Changes to a minibinder against S-methyl-5-thioribose-1-phosphate isomerase

Target sequence: MIRSAYACGKIAQVHAGETRPWLQGARLTAWELLRDRIPVTLLADSAAAYLMQRGGIDWVIVGADRIAANGDVANKIGTYGLAVAARAHGVRFMVAAPTSTLDPEAFDGRAIPIENRPPEEIVAFAGQRVAAPGVNIWNPVFDVTPAELIDVLVTEKGAIEHPDAVSLRALLTRDHRVD

Starting binder: MSEEEEEEILREVLGFEPWQVNIAMAIIRVLRGKRLRIIPPIESFSEDERKIVRGALAILAKQ

Predicted complex (target, then binder):
Amino acid sequence: MIRSAYACGKIAQVHAGETRPWLQGARLTAWELLRDRIPVTLLADSAAAYLMQRGGIDWVIVGADRIAANGDVANKIGTYGLAVAARAHGVRFMVAAPTSTLDPEAFDGRAIPIENRPPEEIVAFAGQRVAAPGVNIWNPVFDVTPAELIDVLVTEKGAIEHPDAVSLRALLTRDHRVD
Amino acid sequence: MSEEEEEEILREVLGFEPWQVNIAMAIIRVLRGKRLRIIPPIESFSEDERKIVRGALAILAKQ
Repeated sequence: MIRSAYACGKIAQVHAGETRPWLQGARLTAWELLRDRIPVTLLADSAAAYLMQRGGIDWVIVGADRIAANGDVANKIGTYGLAVAARAHGVRFMVAAPTSTLDPEAFDGRAIPIENRPPEEIVAFAGQRVAAPGVNIWNPVFDVTPAELIDVLVTEKGAIEHPDAVSLRALLTRDHRVD
Repeated sequence: MSEEEEEEILREVLGFEPWQVNIAMAIIRVLRGKRLRIIPPIESFSEDERKIVRGALAILAKQ
């Protein structure tokens, strides 16, 4: 995968998650970008807000697992935190996803079920337990970003600025984008 | 590079299906013409979404 901060003067930032699957994915993504001679900076998820505070970041781009009828987005855990940090620092927030992720039967994000995954995913690192035995674990794998934090939704049917229930319904009734 | 040429690269060189081309071009249109810094998405992208975003960024990198 190519992620480039230098294509239009951008810095590609690949978040290395505190969760173990994302460290592997982040390293693979960095490999793909470097193979294509695109400079990339890898950073921990917890550093993203600080990077935005320093300035020079214009866009955050995320995907979506499911989009409610009002434009609330369920996506990988950490997405909401990025959206909050982006709004706080004047960074624009884009969601890119196919219209198949729209769920017109979910009125808002509260109607989207959020899966909790087994504790083993966060109590160990590299196969070694790091959490105290007996600690209670809360491991949601998605969170919800309210529509008001989303500046642009990009789909195969086009881009919607400031998506809401009206614009999403209009998008779903639209024919394919004319080229 | 024209949008027609960009669409052709996405389709013919990168092998994108029409819906993937459409998302990639929408991203390109939003991001075109600026020297911007982007935080790549957290590991939230599906394989298809990563492919699409990567293709869009590759097109922008050639400009």

All structures and binding outcomes here are computational predictions, not experimental observations.

The first mutant changes the binder from L to A at position 31, E to Q at 43 and E to D at 49. In their presence, predicted binding appears diminished, and the starting design remains the running best. Helix residue L31 rests against target W59 and M94, whereas alanine only grazes W59. Q43 trades a nearby like charge, target D45, for contact with T19 and K76, while D49 remains marginal. The binder also shifts, so the lost hydrophobic contact is only one possible cause.

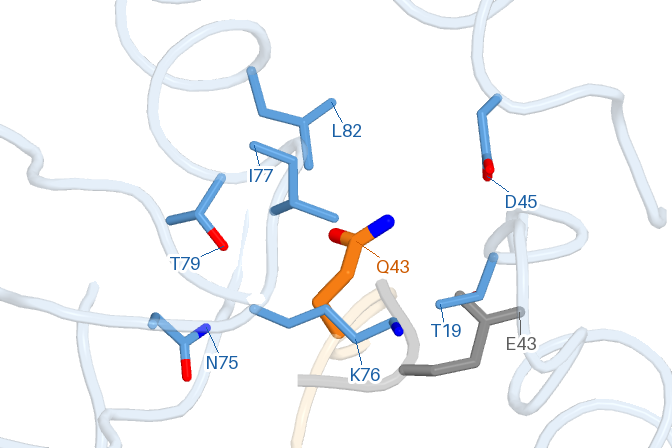
E to Q at position 43 near target T19, D45 and K76, with the old side chain gray, the new one orange and target residues blue. Each close-up shows one of several predicted models, with close polar atoms joined by dashes; only those that persist from model to model count as bonds in the text.

Through N to W at position 22, I to H at 38 and F to Q at 45, predicted affinity falls sharply. Binder residues 38 and 45 leave the hydrophobic surface around target I61: H38 lies by H15 and I57, and Q45 hydrogen-bonds to D65. W22 adds contact with target H176. The binder moves, and its R37 loses backbone hydrogen bonds to target D58 and W59, suggesting disrupted strand pairing.

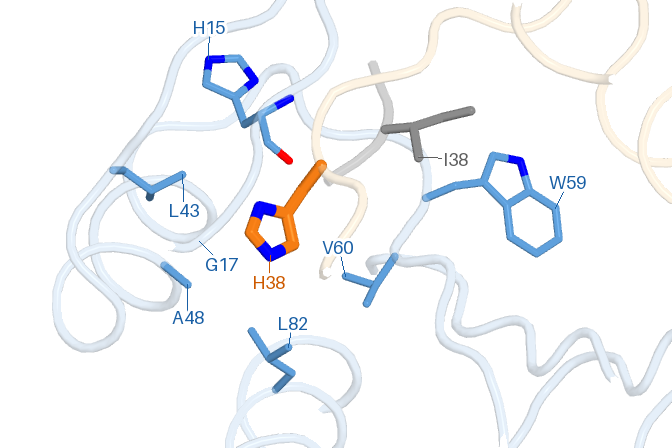
I to H at position 38, with target H15, W59 and V60.

With L to I at positions 57 and 60 and A to I at 61, the binder is predicted to bind less tightly. In its third helix, I57 gains contact with target V14 and I38, and I61 with target I38, while I60 stays peripheral. Binder L36 and S44, however, lose their respective contacts with target W59 and K76. These β-branched side chains may also suit the helix poorly.

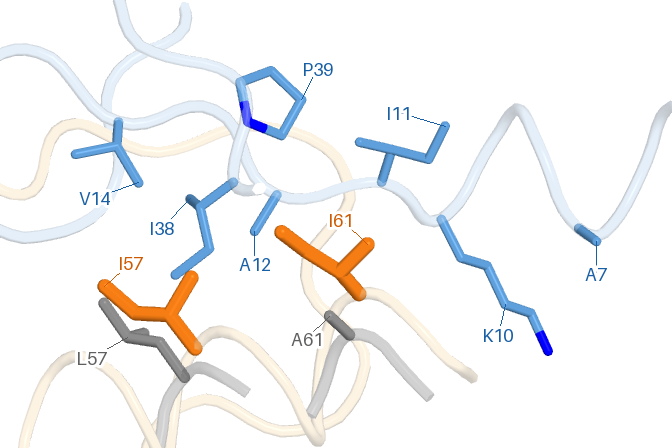
A to I at position 61 and L to I at 57, with target V14 and I38.

For the mutant with I to V at position 42, modelled binding probably persists unchanged, and the starting design is kept. This loop residue exchanges faint contact with target T79 and L82 for firmer contact with T29, while binder S44 leaves target K76. Either hydrophobic side chain seems acceptable.

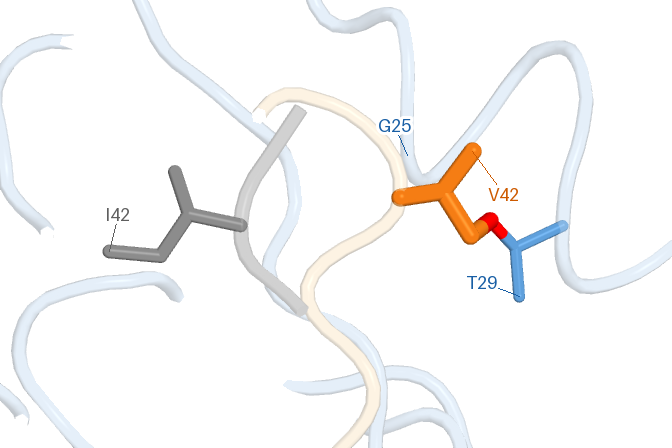
I to V at position 42 near target G25 and T29, with the old binder overlaid on the new pose.

In the presence of N to Y at position 22, F to W at 45 and K to R at 51, predicted binding appears diminished. Y22 still meets target E156, W45 still covers target I61, V62 and G63, and position 51 stays off the interface. The larger rings find no new partners and binder L36 loses target W59, but the contacts do little to explain the decline.

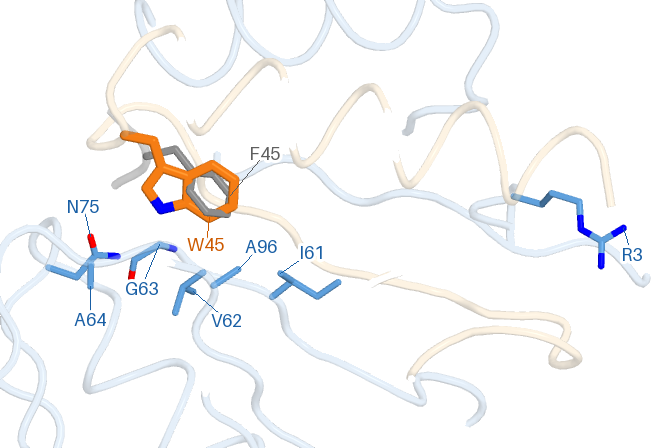
F to W at position 45, with target I61, V62 and G63.

Changing N to Q at position 22, K to M at 34 and E to N at 49 lowers predicted affinity. M34 removes a positive charge near target R92 but makes only glancing contacts. Q22 keeps target E156, and N49 remains marginal. The binder shifts and its L36 again loses target W59, which may outweigh any relief of repulsion.

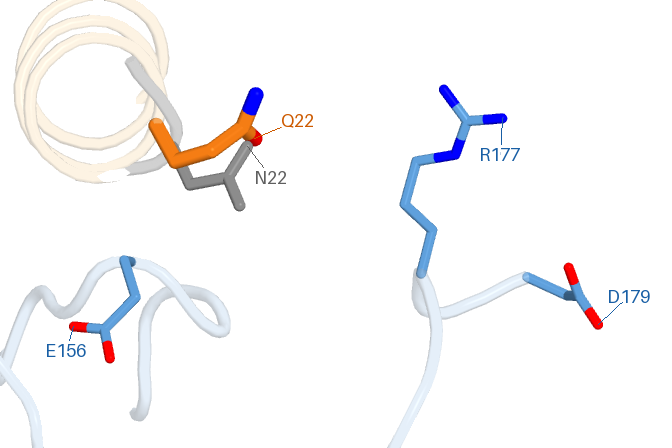
N to Q at position 22, with target E156, R177 and D179.

With R to I at position 35, L to V at 36 and K to Q at 62, the binder is predicted to bind far more tightly, and this mutant becomes the running best. Loop residue 35 trades contact with target G9 for a light touch on D58. V36 keeps target D58 but not W59, so losing that contact is not harmful in every setting. Q62 makes no lasting contact. The clearest gain is at binder S44, which leaves target K76, settles against V62 and hydrogen-bonds through the backbone with G63 and N75. β-branched residues at the strand's start may favor this arrangement, but no change is isolated.

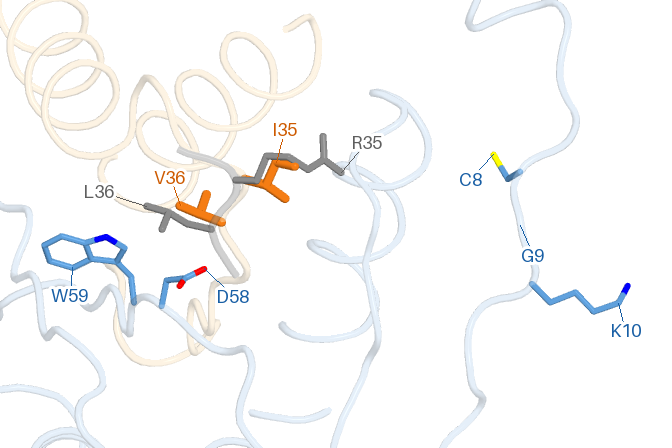
L to V at position 36 and R to I at 35, with target G9, D58 and W59.

For the mutant with P to L at position 40, predicted binding probably improves, making it the new running best. In the binder's strand, proline only brushes target I61, whereas leucine lies against V14 and I61 and forms a backbone hydrogen bond with H15. Replacing proline frees a backbone NH, which plausibly helps strand pairing alongside the added hydrophobic contact.

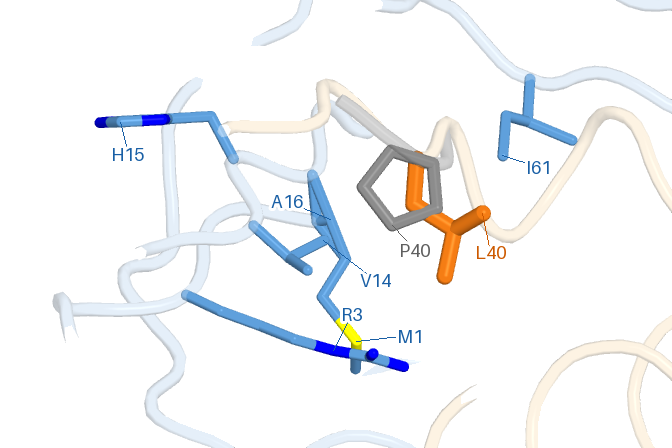
P to L at position 40, with target V14, H15 and I61.

In the presence of G to L at position 33, I to A at 35 and V to I at 36, predicted binding appears diminished. L33 hardly reaches target K10, and A35 loosens the contact that I35 now makes with target G9. I36 leaves target D58 for I11 and backbone bonds with K10 and A12. The new bonds may not repay the rearrangement of this loop.

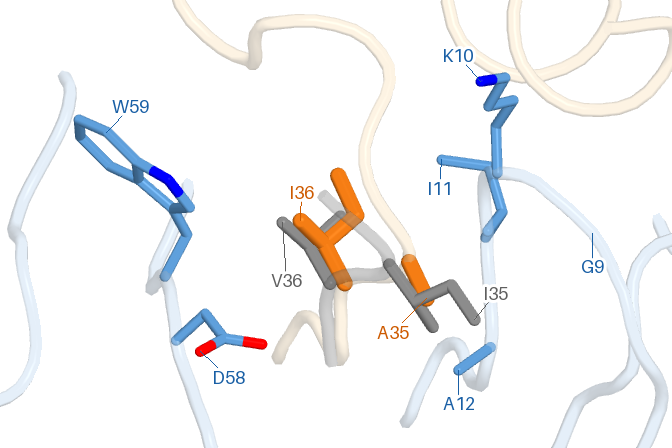
V to I at position 36 and I to A at 35, with target G9, K10, I11, A12 and D58.

When the binder is modified by L to Y at position 60, its predicted affinity holds steady, and the running best stands. Leucine only skims target K10, while tyrosine lies against K10 and I11. Extra contact at this edge seems to add little.

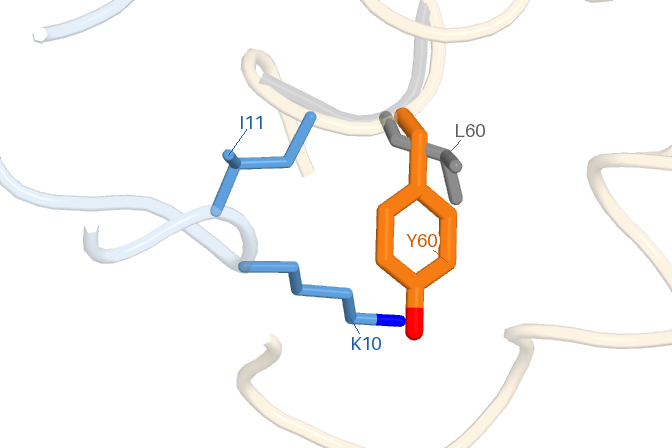
L to Y at position 60, with target K10 and I11.

With R to T at position 37, the binder is predicted to bind about as tightly, and the change is not kept. Threonine swaps target G56 for Q13 but preserves contact with I57 and the backbone bonds to D58 and W59. This strand position probably contributes mainly through its backbone.

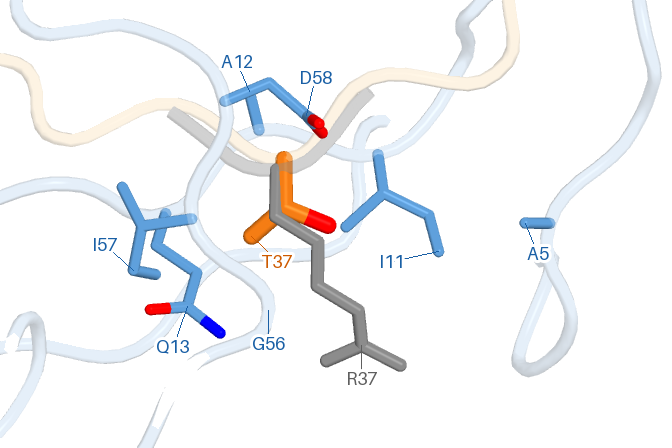
R to T at position 37, with target Q13, G56, I57 and D58.

For the mutant with I to Y at position 23, V to D at 36 and I to N at 42, predicted binding probably deteriorates greatly. Y23 adds hydrogen bonds to the backbone of target A96 and A97, D36 bonds with the backbone of target A12 and Q13, and N42 bonds to target T29 while leaving A26. However, binder W19 loses target P98 and E156, and binder R37 loses its backbone bond with W59. The new polar contacts apparently cannot replace these.

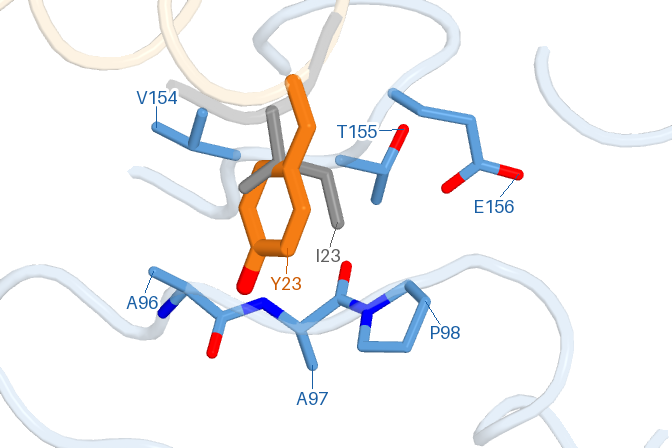
I to Y at position 23, with target A96, A97, P98 and E156.

In the presence of L to F at position 31, G to P at 33 and R to F at 37, predicted binding appears greatly diminished. F31 adds target I61 to W59 and M94, and F37 keeps its backbone bonds while exchanging target G56 for A12 and Q13. Position 33 remains off the interface. The contacts do not explain the loss, though proline may strain the loop before the binder's strand.

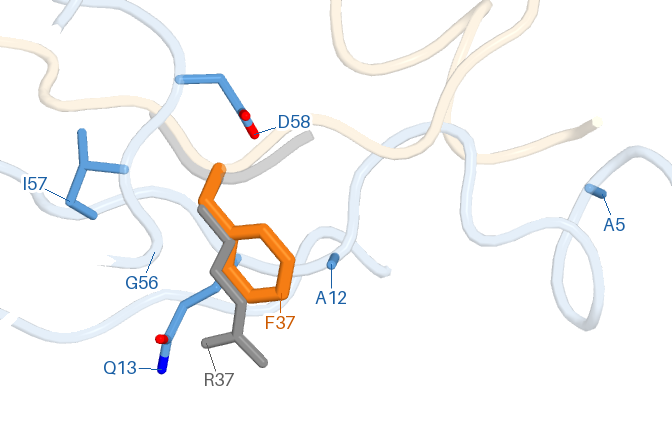
R to F at position 37, with target A12, Q13, I57 and D58.

After changes of L to A at positions 31 and 40 and R to M at 54, predicted affinity holds steady, and the running best stays. A31 keeps target W59 but loses M94. A40 gives up target V14, H15 and I61 for a backbone bond with A5. M54 meets target W31, shedding both arginine's salt bridge with target D36 and its proximity to target R35. The binder shifts, so gains may mask losses, but neither leucine appears indispensable.

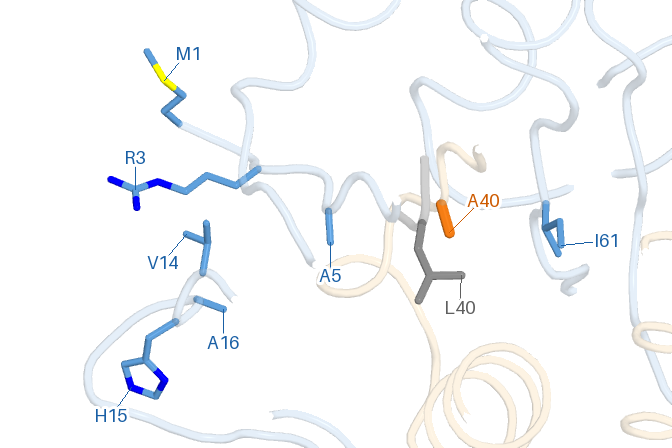
L to A at position 40, with target A5, V14, H15 and I61.

With A to K at position 58, the binder is expected to bind about as tightly, and alanine is retained. Both helix residues touch target D36, and lysine adds a salt bridge, whose benefit may be offset by the cost of shedding water.

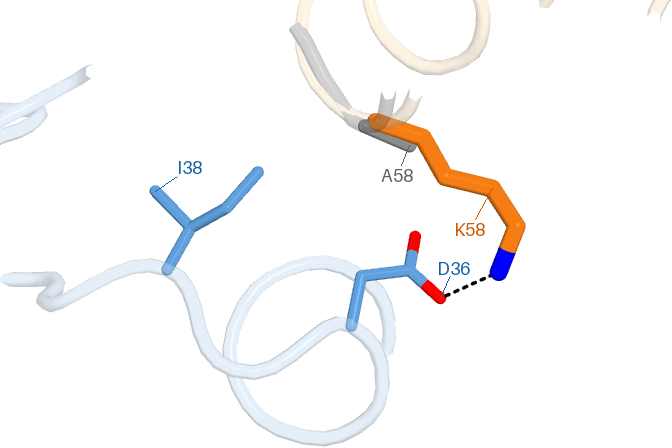
A to K at position 58, with target D36 and I38.

For the mutant with L to K at position 60, modelled binding probably persists unchanged, and leucine stays. Like tyrosine, lysine turns a faint touch on target K10 into contact with K10 and I11, again suggesting a tolerant position.

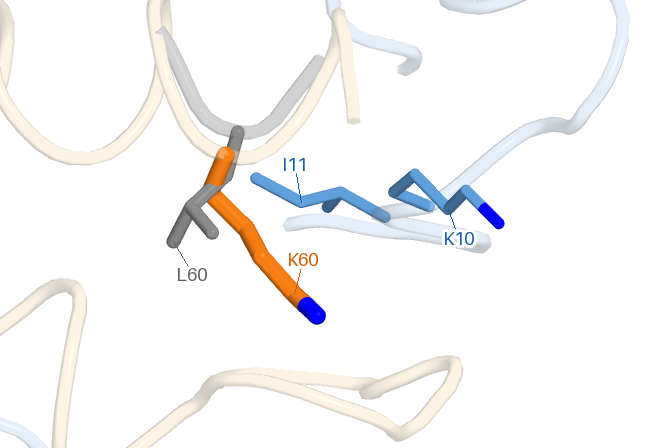
L to K at position 60, with target K10 and I11.

In the presence of P to G at position 41, I to Q at 42 and F to L at 45, predicted binding appears diminished. G41 gains a backbone bond with target I61 but gives up V60, V62 and L82. Q42 leaves target A26 and T29, and L45 retains only target V62. Binder S44 also loses a hydrogen bond to target G63. Reduced hydrophobic coverage is a likely cause.

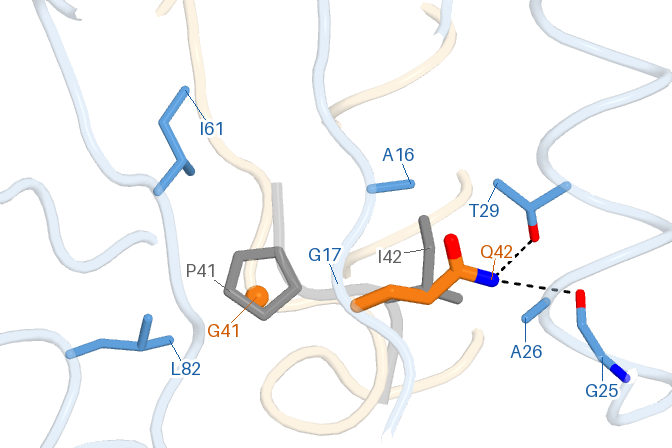
I to Q at position 42 and P to G at 41, with target A26, T29, I61 and L82.

The best design overall carries R to I at position 35, L to V at 36, P to L at 40 and K to Q at 62. It is predicted to bind far better than the starting design, with a confidently modelled interface.

Final binder: MSEEEEEEILREVLGFEPWQVNIAMAIIRVLRGKIVRIILPIESFSEDERKIVRGALAILAQQ

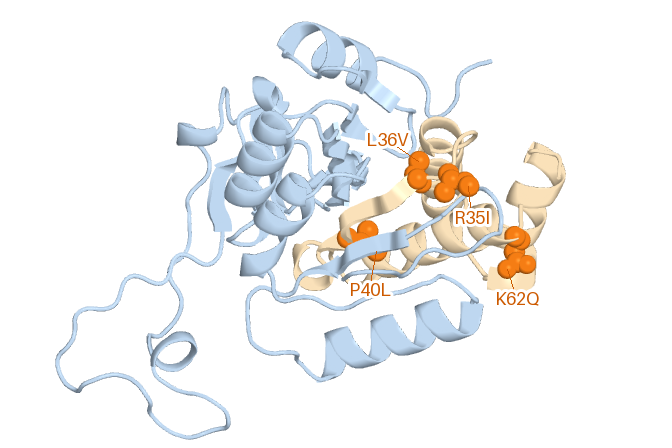
The whole final complex, with the target pale blue, the binder pale orange and side chains that differ from the start as orange spheres.

The predictions favor a binder strand at positions 37 to 40 whose backbone pairs with target D58, W59 and I61 and with Q13 and H15, followed by S44 bonding to target G63 and N75. They favor I35 and V36 leading into it, a residue that can pair at 40, such as leucine rather than proline, and hydrophobic I38, I39, P41 and F45 over target residues 57 to 62. Binder position 42 takes isoleucine or valine against target T29. In the second helix, W19 and I23 cover target P98 and E156, while V30 and L31 cover W59 and M94.

Binder position 37 tolerates threonine, and the substitutions tried at 58 and 60 bring no predicted gain. The predictions disfavor polar replacements at binder positions 36, 38, 42 and 45, larger residues at 22 and 23, and loss of glycine at 33, although each was tried only alongside other changes.